User: What is the target, and what is its binding site like?

Advisor: It is a PhnB-like domain-containing protein from Gammaproteobacteria. The site spans strands bearing aromatic and methionine side chains, along with neighbouring loops and helical turns.

User: Here is the target sequence: MRIIPYLTFNGNCKQAFALYKEVLGGDLFSMSFAEAPEETGMPKDPNLIMHTCLTVGAFSLMASDCPPGQPFRKPQGVSVSLNVDSVEEAERLFNGLSAGGSVYMPLEKTFWAERFAMFEDRFGIAWMVNCEGEK

And here is the starting minibinder, 67 residues long: GIIYLDVKAKKIPGSKVRILIIKIDEDGNEVKRIQKAVGVESLISDDDAEAIAAKIRNYQLRRLRNQ

Predicted structure:
Amino acid sequence: MRIIPYLTFNGNCKQAFALYKEVLGGDLFSMSFAEAPEETGMPKDPNLIMHTCLTVGAFSLMASDCPPGQPFRKPQGVSVSLNVDSVEEAERLFNGLSAGGSVYMPLEKTFWAERFAMFEDRFGIAWMVNCEGEK
Amino acid sequence: GIIYLDVKAKKIPGSKVRILIIKIDEDGNEVKRIQKAVGVESLISDDDAEAIAAKIRNYQLRRLRNQ
């Protein structure tokens, strides 16, 4: 059994996962709606993502764009937590992902972490960055 | 009549996904079987292939509900 987060976007999945690969690294797979077999009747739009997966080490994030004409609901009550060992990495991740978004808790020291942040990126995905330090 | 799609997908060698599309009439009879290999930019897993098949099936089901 594997647990894999599957995210939904409203037309900007391609841009979002390009950012995530740039910031997180890893291997990115993408298949647009335009690449689906013609017999499926799916929209021929190369900018809408039918399925994408970013794999970083042992972990993956998957996503798609909501198909045209289907209801979209922004994800709520869920965050992706990035746990890192160094302040420098925490700063890099926070700065890379939070730009153009909304910061709920800025990247600062807390009683449980050397650095901790909570924010929503510019694509509507909620993140946490947590650095407990070297200890 | 109404045509339903059953869709299966599997990772195959050469950075490809084999997509099997089965057209089913309103009586539940298979009327056509289509098999396509789609090239992909990167290596994929069987989880990706299953997700692709599920997306195609769900798209068709939602279209039928909207008729």
């Amino acid at each position: 059994m594997r647990i894999i987060p599957y995210l939904t976007f409203n037309g900007n999945c391609k841009q979002a996962f390009a950012l995530y690969k740039e910031v997180l690294g890893g291997d990115l797979f993408s298949m647009s709606f335009a690449e689906a077999p013609e017999e499926t009747g799916m929209p021929k739009d190369p900018n809408l993502i039918m399925h994408t997966c970013l794999t970083v080490g042992a972990f993956s994030l998957m996503a798609s764009d909501c198909p045209p004409g289907q209801p979209f609901r922004k994800p709520q009550g869920v965050s992706v937590s990035l746990n890192v060992d160094s302040v420098e990495e925490a700063e890099r991740l926070f700065n890379g992902l939070s730009a153009g978004g909304s910061v709920y808790m800025p990247l600062e020291k807390t009683f449980w972490a050397e650095r901790f942040a909570m924010f929503e990126d510019r694509f509507g995905i909620a993140w946490m960055v947590n650095c407990e330090g070297e200890k | 009549g109404i045509i339903y799609l059953d869709v299966k997908a599997k990772k195959i060698p050469g950075s490809k996904v084999r997509i099997l599309i089965i057209k089913i009439d309103e009586d539940g009879n298979e009327v056509k079987r289509i098999q396509k290999a789609v090239g992909v930019e990167s290596l994929i897993s069987d989880d990706d292939a299953e997700a692709i098949a599920a997306k195609i099936r769900n798209y068709q089901l939602r279209r039928l509900r909207n008729q």

How do they meet?

Advisor: The binder's helix lies across target F29, M31, H51 and M42, while its strands cover target P37 and E39. All structures and binding changes here come from computational prediction, not measurement.

User: Does Y59E impair binding to the target?

Advisor: No, predicted binding is left intact. The tyrosine on the binder's helix rests against target M42, P43 and P67. Glutamate keeps M42 and hydrogen-bonds to target Q70, which may offset losing the prolines. The substitution is not carried forward.

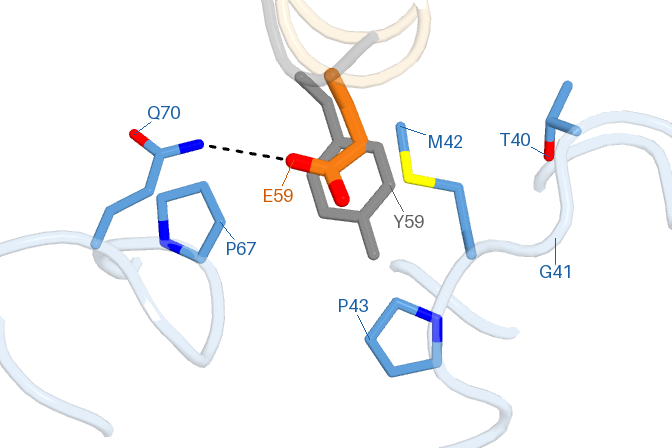
Y59E near target M42, P43, P67 and Q70, with the old side chain gray, the new one orange and target residues blue. The close-ups each come from a single predicted structure, whose polar contacts are dashed; the description keeps to bonds found in a majority of the models.

User: True or false: compared with the starting design, I19Q changes binding very little.

Advisor: False; predicted binding deteriorates. I19, on the binder's second strand, touches target P37, and the mutant cannot be placed reliably. A polar amide probably suits the proline ring less well.

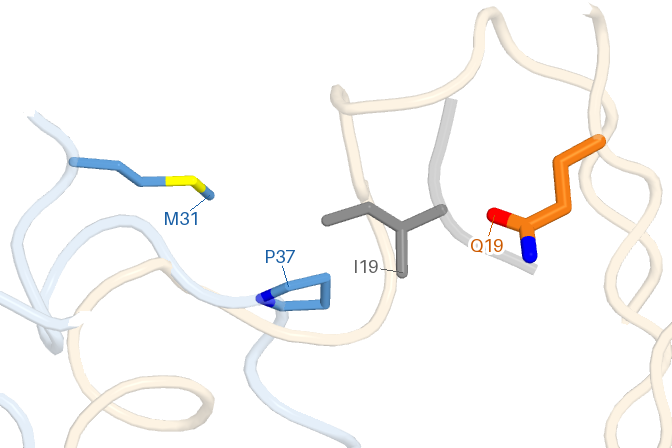
I19Q overlaid on the earlier pose, beside target M31 and P37.

User: What does I19R do to affinity?

Advisor: It is predicted to reduce it. Again, no dependable binding arrangement emerges. Both replacements suggest that this position needs a nonpolar side chain against target P37, and I19 stays.

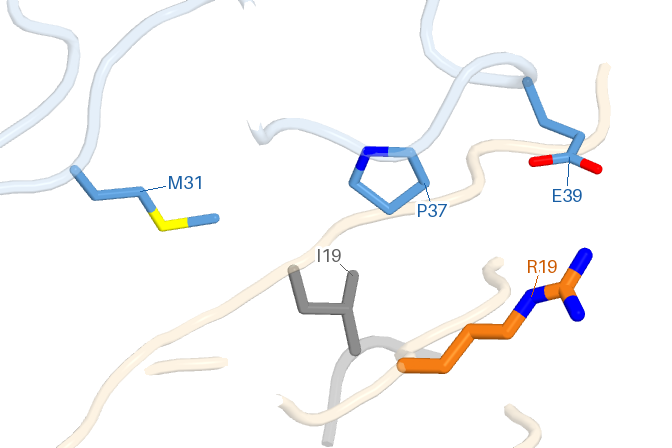
I19R overlaid on the earlier pose, beside target M31, P37 and E39.

User: Does I44S weaken binding?

Advisor: No, modelled binding holds. This binder loop residue meets target F29 as either isoleucine or serine, so bulk seems unnecessary. The starting design remains the best so far.

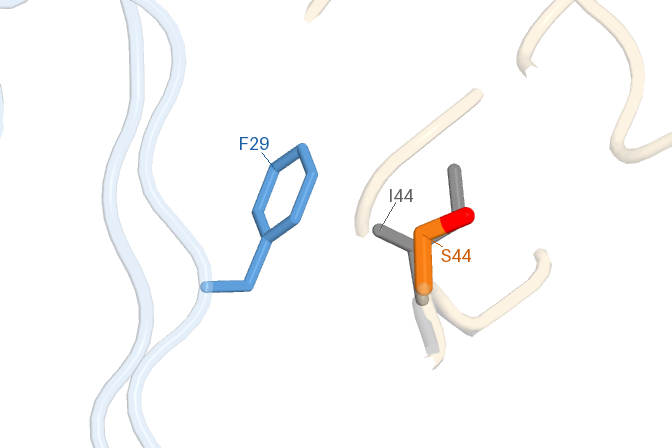
I44S beside target F29.

User: True or false: L5P+D48P makes little difference.

Advisor: False; computed binding worsens, and the mutant's placement is uncertain. Binder L5, on the first strand, only grazes target E39 and T40, whereas helical D48 contacts target F29 and hydrogen-bonds to H51. Proline can disrupt both strands and helices, so either substitution could be responsible.

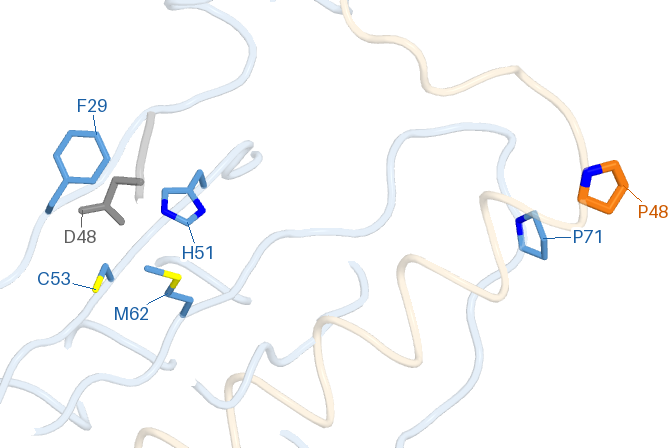
D48P overlaid on the earlier pose, near target F29 and H51.

User: How does I56N affect affinity?

Advisor: It lowers predicted affinity. I56, on the binder's helix, sits against target T40, and asparagine leaves no trustworthy pose. A polar group may be poorly accommodated there.

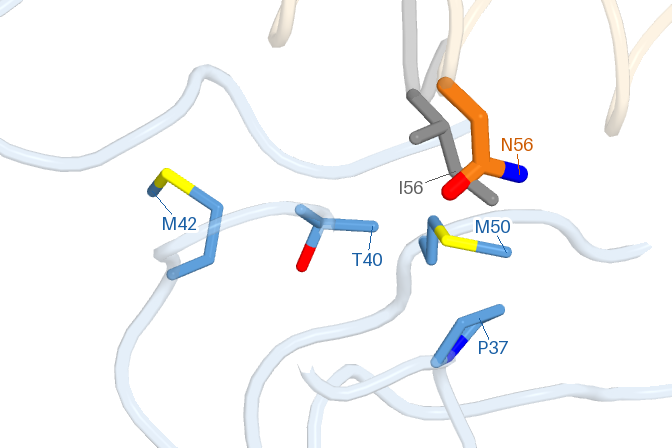
I56N among target P37, T40, M42 and M50.

User: Does K55I+R62W impair binding?

Advisor: No, it improves predicted binding, giving the best design so far. On the binder's helix, position 55 trades contact with target Y6 and a hydrogen bond to S64 for packing against M50 and H51. Position 62 loses its hydrogen bond to target Q70 but lies against G69 and Q70. Added nonpolar contact may help, though neither substitution can be credited alone.

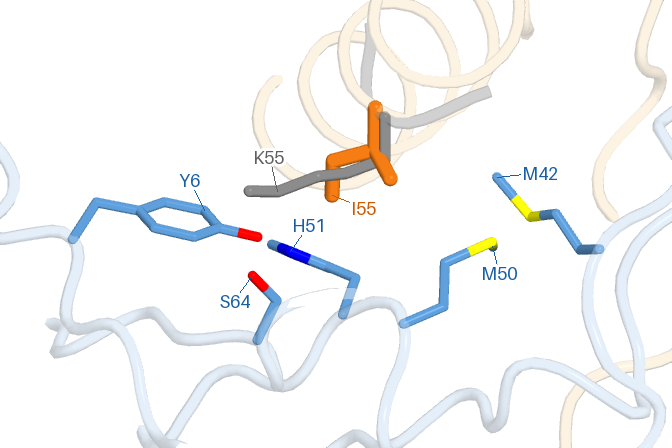
K55I among target Y6, M50, H51 and S64.

User: True or false: compared with that design, I55R changes binding very little.

Advisor: True, as modelled. Arginine exchanges isoleucine's packing for hydrogen bonds to target S64 and the backbone of M50 and D65, apparently an even trade. The binder keeps I55.

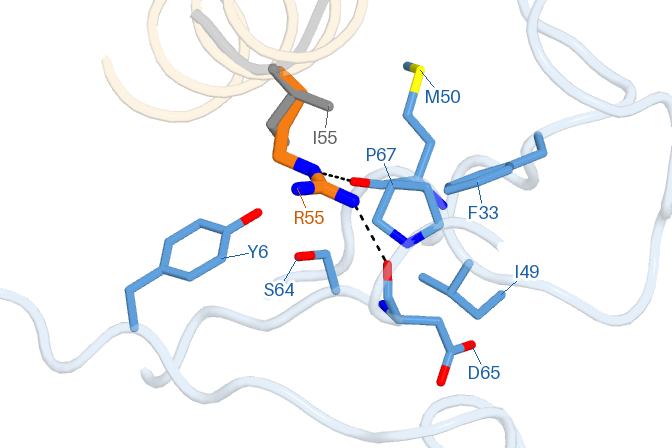
I55R near target M50, S64 and D65.

User: What does K23N+I55V do to affinity?

Advisor: It leaves predicted affinity about the same and is not kept. Binder position 23, on the second strand, has no lasting target contact either way. The smaller V55 loses target H51 but retains M50, which binder I56 now also touches.

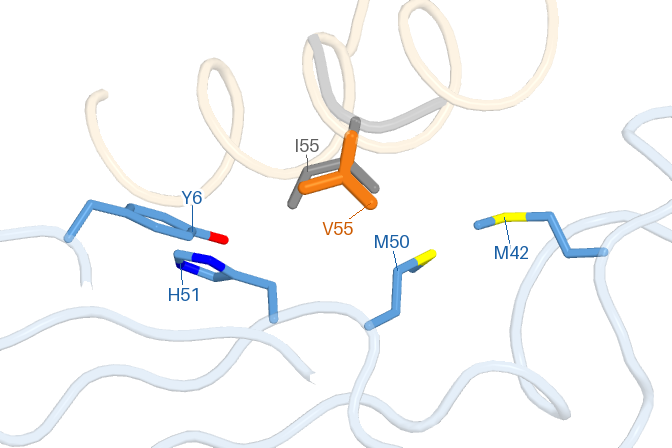
I55V near target M50 and H51.

User: Does I44P harm binding?

Advisor: No, binding is predicted to improve, and P44 is carried forward. It still touches target F29, while binder V38 gains target P37, V40 gains target M31, and Y59 hydrogen-bonds to the backbone of target G41. Since serine made little difference, proline's rigidity may be setting the loop in a useful shape.

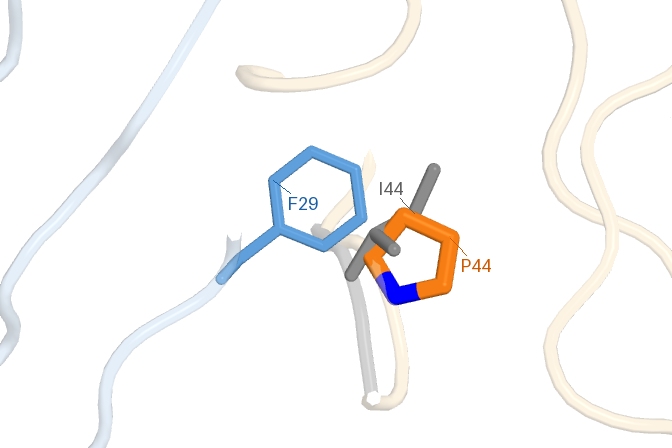
I44P beside target F29.

User: True or false: I56Y hardly alters binding.

Advisor: False; predicted binding deteriorates sharply. Isoleucine touches target M42 in the best design so far. Tyrosine reaches target A36, P37, T40 and M50 as well, but binder I19 loses P37. The large ring may wedge the surfaces apart despite its extra contacts.

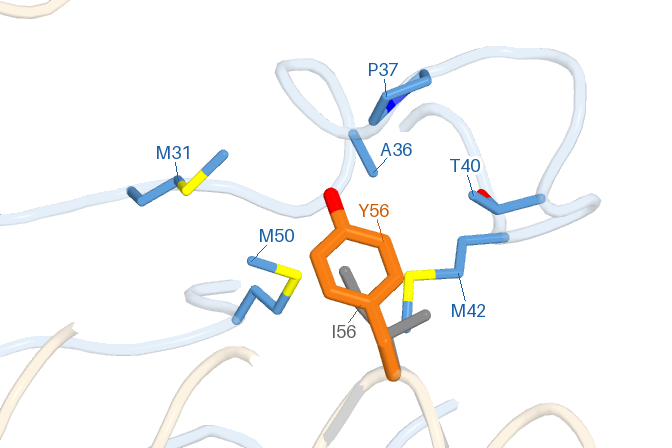
I56Y among target A36, P37, T40, M42 and M50.

User: What happens to affinity with Q60M?

Advisor: Computed affinity rises, making this the best design so far. This binder helix position gives up a hydrogen bond to the backbone of target T40 but still packs against that residue. Binder I56 and R63 gain contact with target T40 and G41, respectively, suggesting that methionine lets the helix fit more snugly.

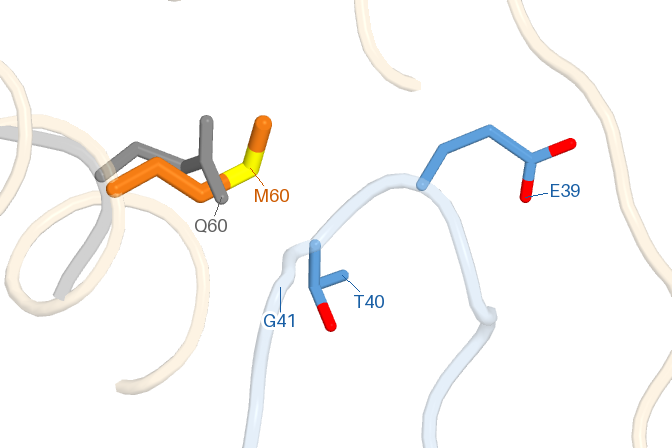
Q60M beside target E39, T40 and G41.

User: Does K36R+I56R impair binding?

Advisor: Yes, severely in the prediction, with no reliable pose. K36, on the binder's third strand, normally touches target P37 and forms a salt bridge with E39, while binder I56 meets target T40 and M42. A bulky charge at 56 is a plausible cause, given the other mutants there, but the pair does not isolate it.

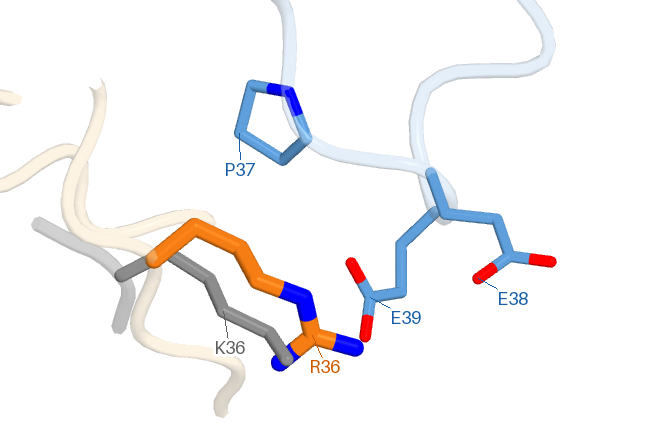
K36R overlaid on the earlier pose, near target P37, E38 and E39.

User: True or false: D47E+W62T changes binding very little.

Advisor: True, by prediction, and neither is kept. On the binder's helix, E47 preserves the salt bridge to target R2 and adds packing there, while T62 loses target G69 and only brushes Q70. Either the effects cancel or both are small.

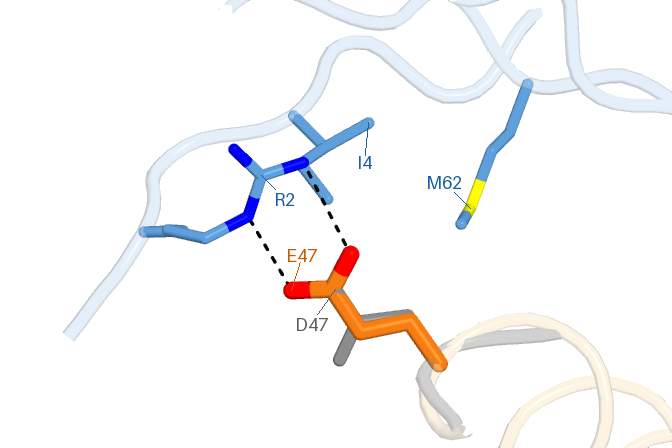
D47E near target R2, I4 and M62.

User: What does I55R do to affinity now that the binder has P44 and M60?

Advisor: Expected affinity again stays level. Arginine loses target H51, keeps M50, and hydrogen-bonds to S64 and the backbone of M50 and D65. Its long chain and polar tip seem to suit this mixed surface, but I55 remains.

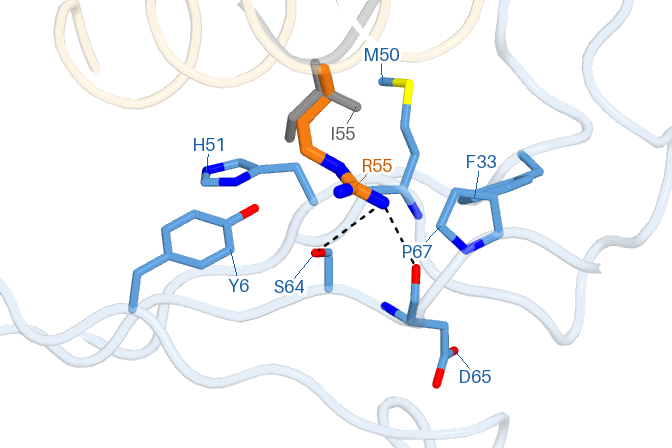
I55R among target M50, H51, S64 and D65.

User: Does I34R+S42I weaken binding?

Advisor: Yes, predicted binding is impaired. On the binder's third strand, R34 keeps contact with target E39 and forms a salt bridge to it, but binder K36 loses its own and sits near the like charge of target K44. In the binder's loop, I42 replaces a hydrogen bond to the backbone of target L28 with packing. Either change could contribute.

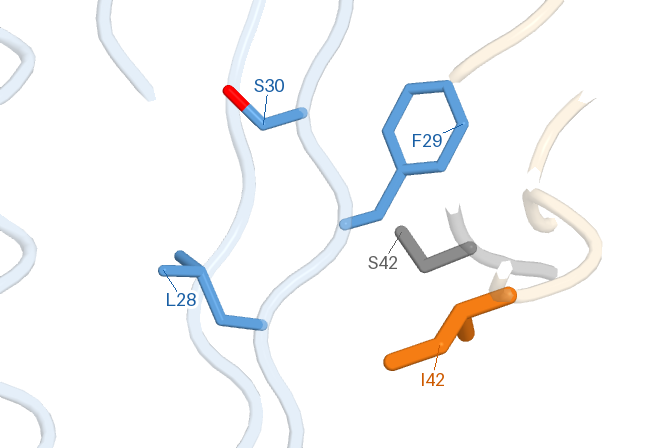
S42I beside target L28, F29 and S30.

User: True or false: K36F has little effect on binding.

Advisor: False; modelled binding declines. Phenylalanine still covers target P37 but cannot form the salt bridge to E39, probably leaving that charge without a partner. Binder Y59 also loses its packing against target G41.

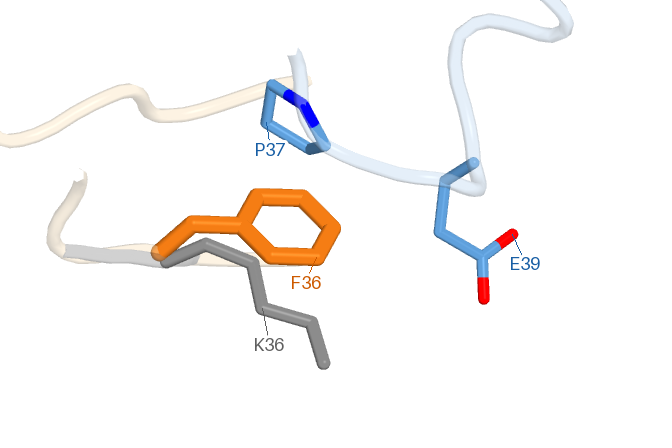
K36F beside target P37 and E39.

User: What does S42G do to affinity?

Advisor: It raises predicted affinity and is carried forward. Glycine loses serine's hydrogen bond to target L28 and makes scant contact itself, but neighbouring binder E41 gains a backbone-to-backbone hydrogen bond with target S30. Glycine's conformational freedom may permit that pairing.

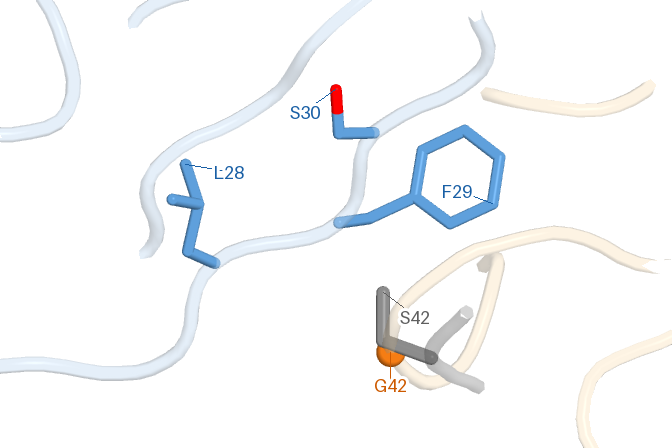
S42G beside target L28, F29 and S30.

User: Does K36E impair binding?

Advisor: No, computed binding is about the same, and K36 stays. Glutamate keeps target P37 and loses the salt bridge, but binder K23 now pairs with target E39, which binder K32 also touches. That compensation may explain the difference from phenylalanine.

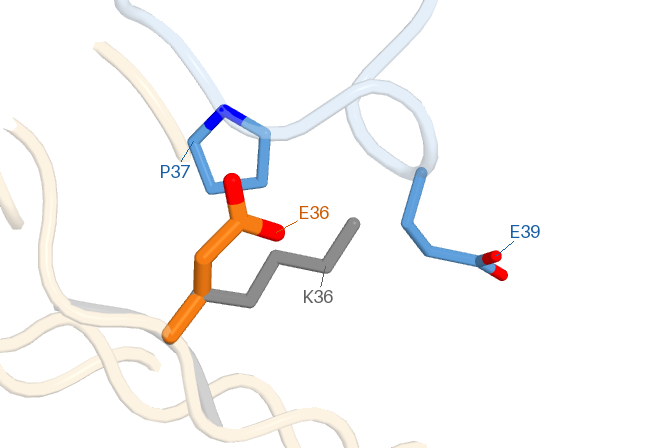
K36E beside target P37 and E39.

User: Which design is best overall?

Advisor: The one carrying S42G+I44P+K55I+Q60M+R62W, which has a confidently modelled interface and is predicted to bind far better than the start. Its sequence is: GIIYLDVKAKKIPGSKVRILIIKIDEDGNEVKRIQKAVGVEGLPSDDDAEAIAAIIRNYMLWRLRNQ

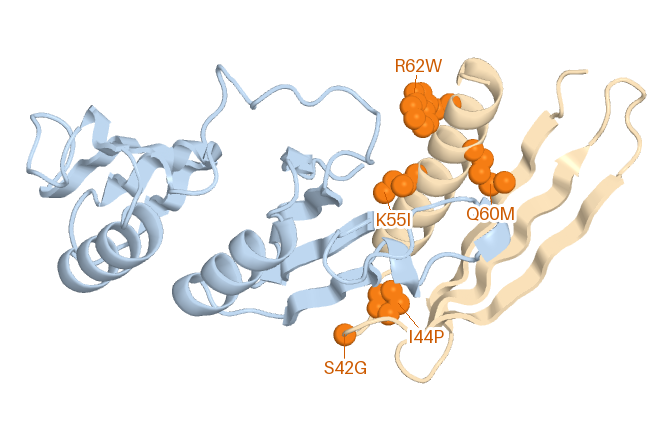
The final complex, with the target pale blue, the binder pale orange and side chains that differ from the start as orange spheres.

User: What does this target want from a binder?

Advisor: The predictions favor a nonpolar core, with binder I19 and V38 against target P37, and binder I52 and I56 around target M50. At the edges, they favor a positive partner for target E39, here binder K36. Binder D47 pairs with target R2 and binder D48 hydrogen-bonds to target H51, though neither is varied alone.

In the binder's loop, they favor glycine at 42 and proline at 44, near target F29, and on the helix, methionine at 60 against target T40. Binder I55 and W62 help as a pair, yet positions 55, 59 and 62 tolerate other chemistry.

The things to avoid in the binder are polar residues at 19, polar or bulky ones at 56, phenylalanine at 36 and, probably, proline within a strand or the helix.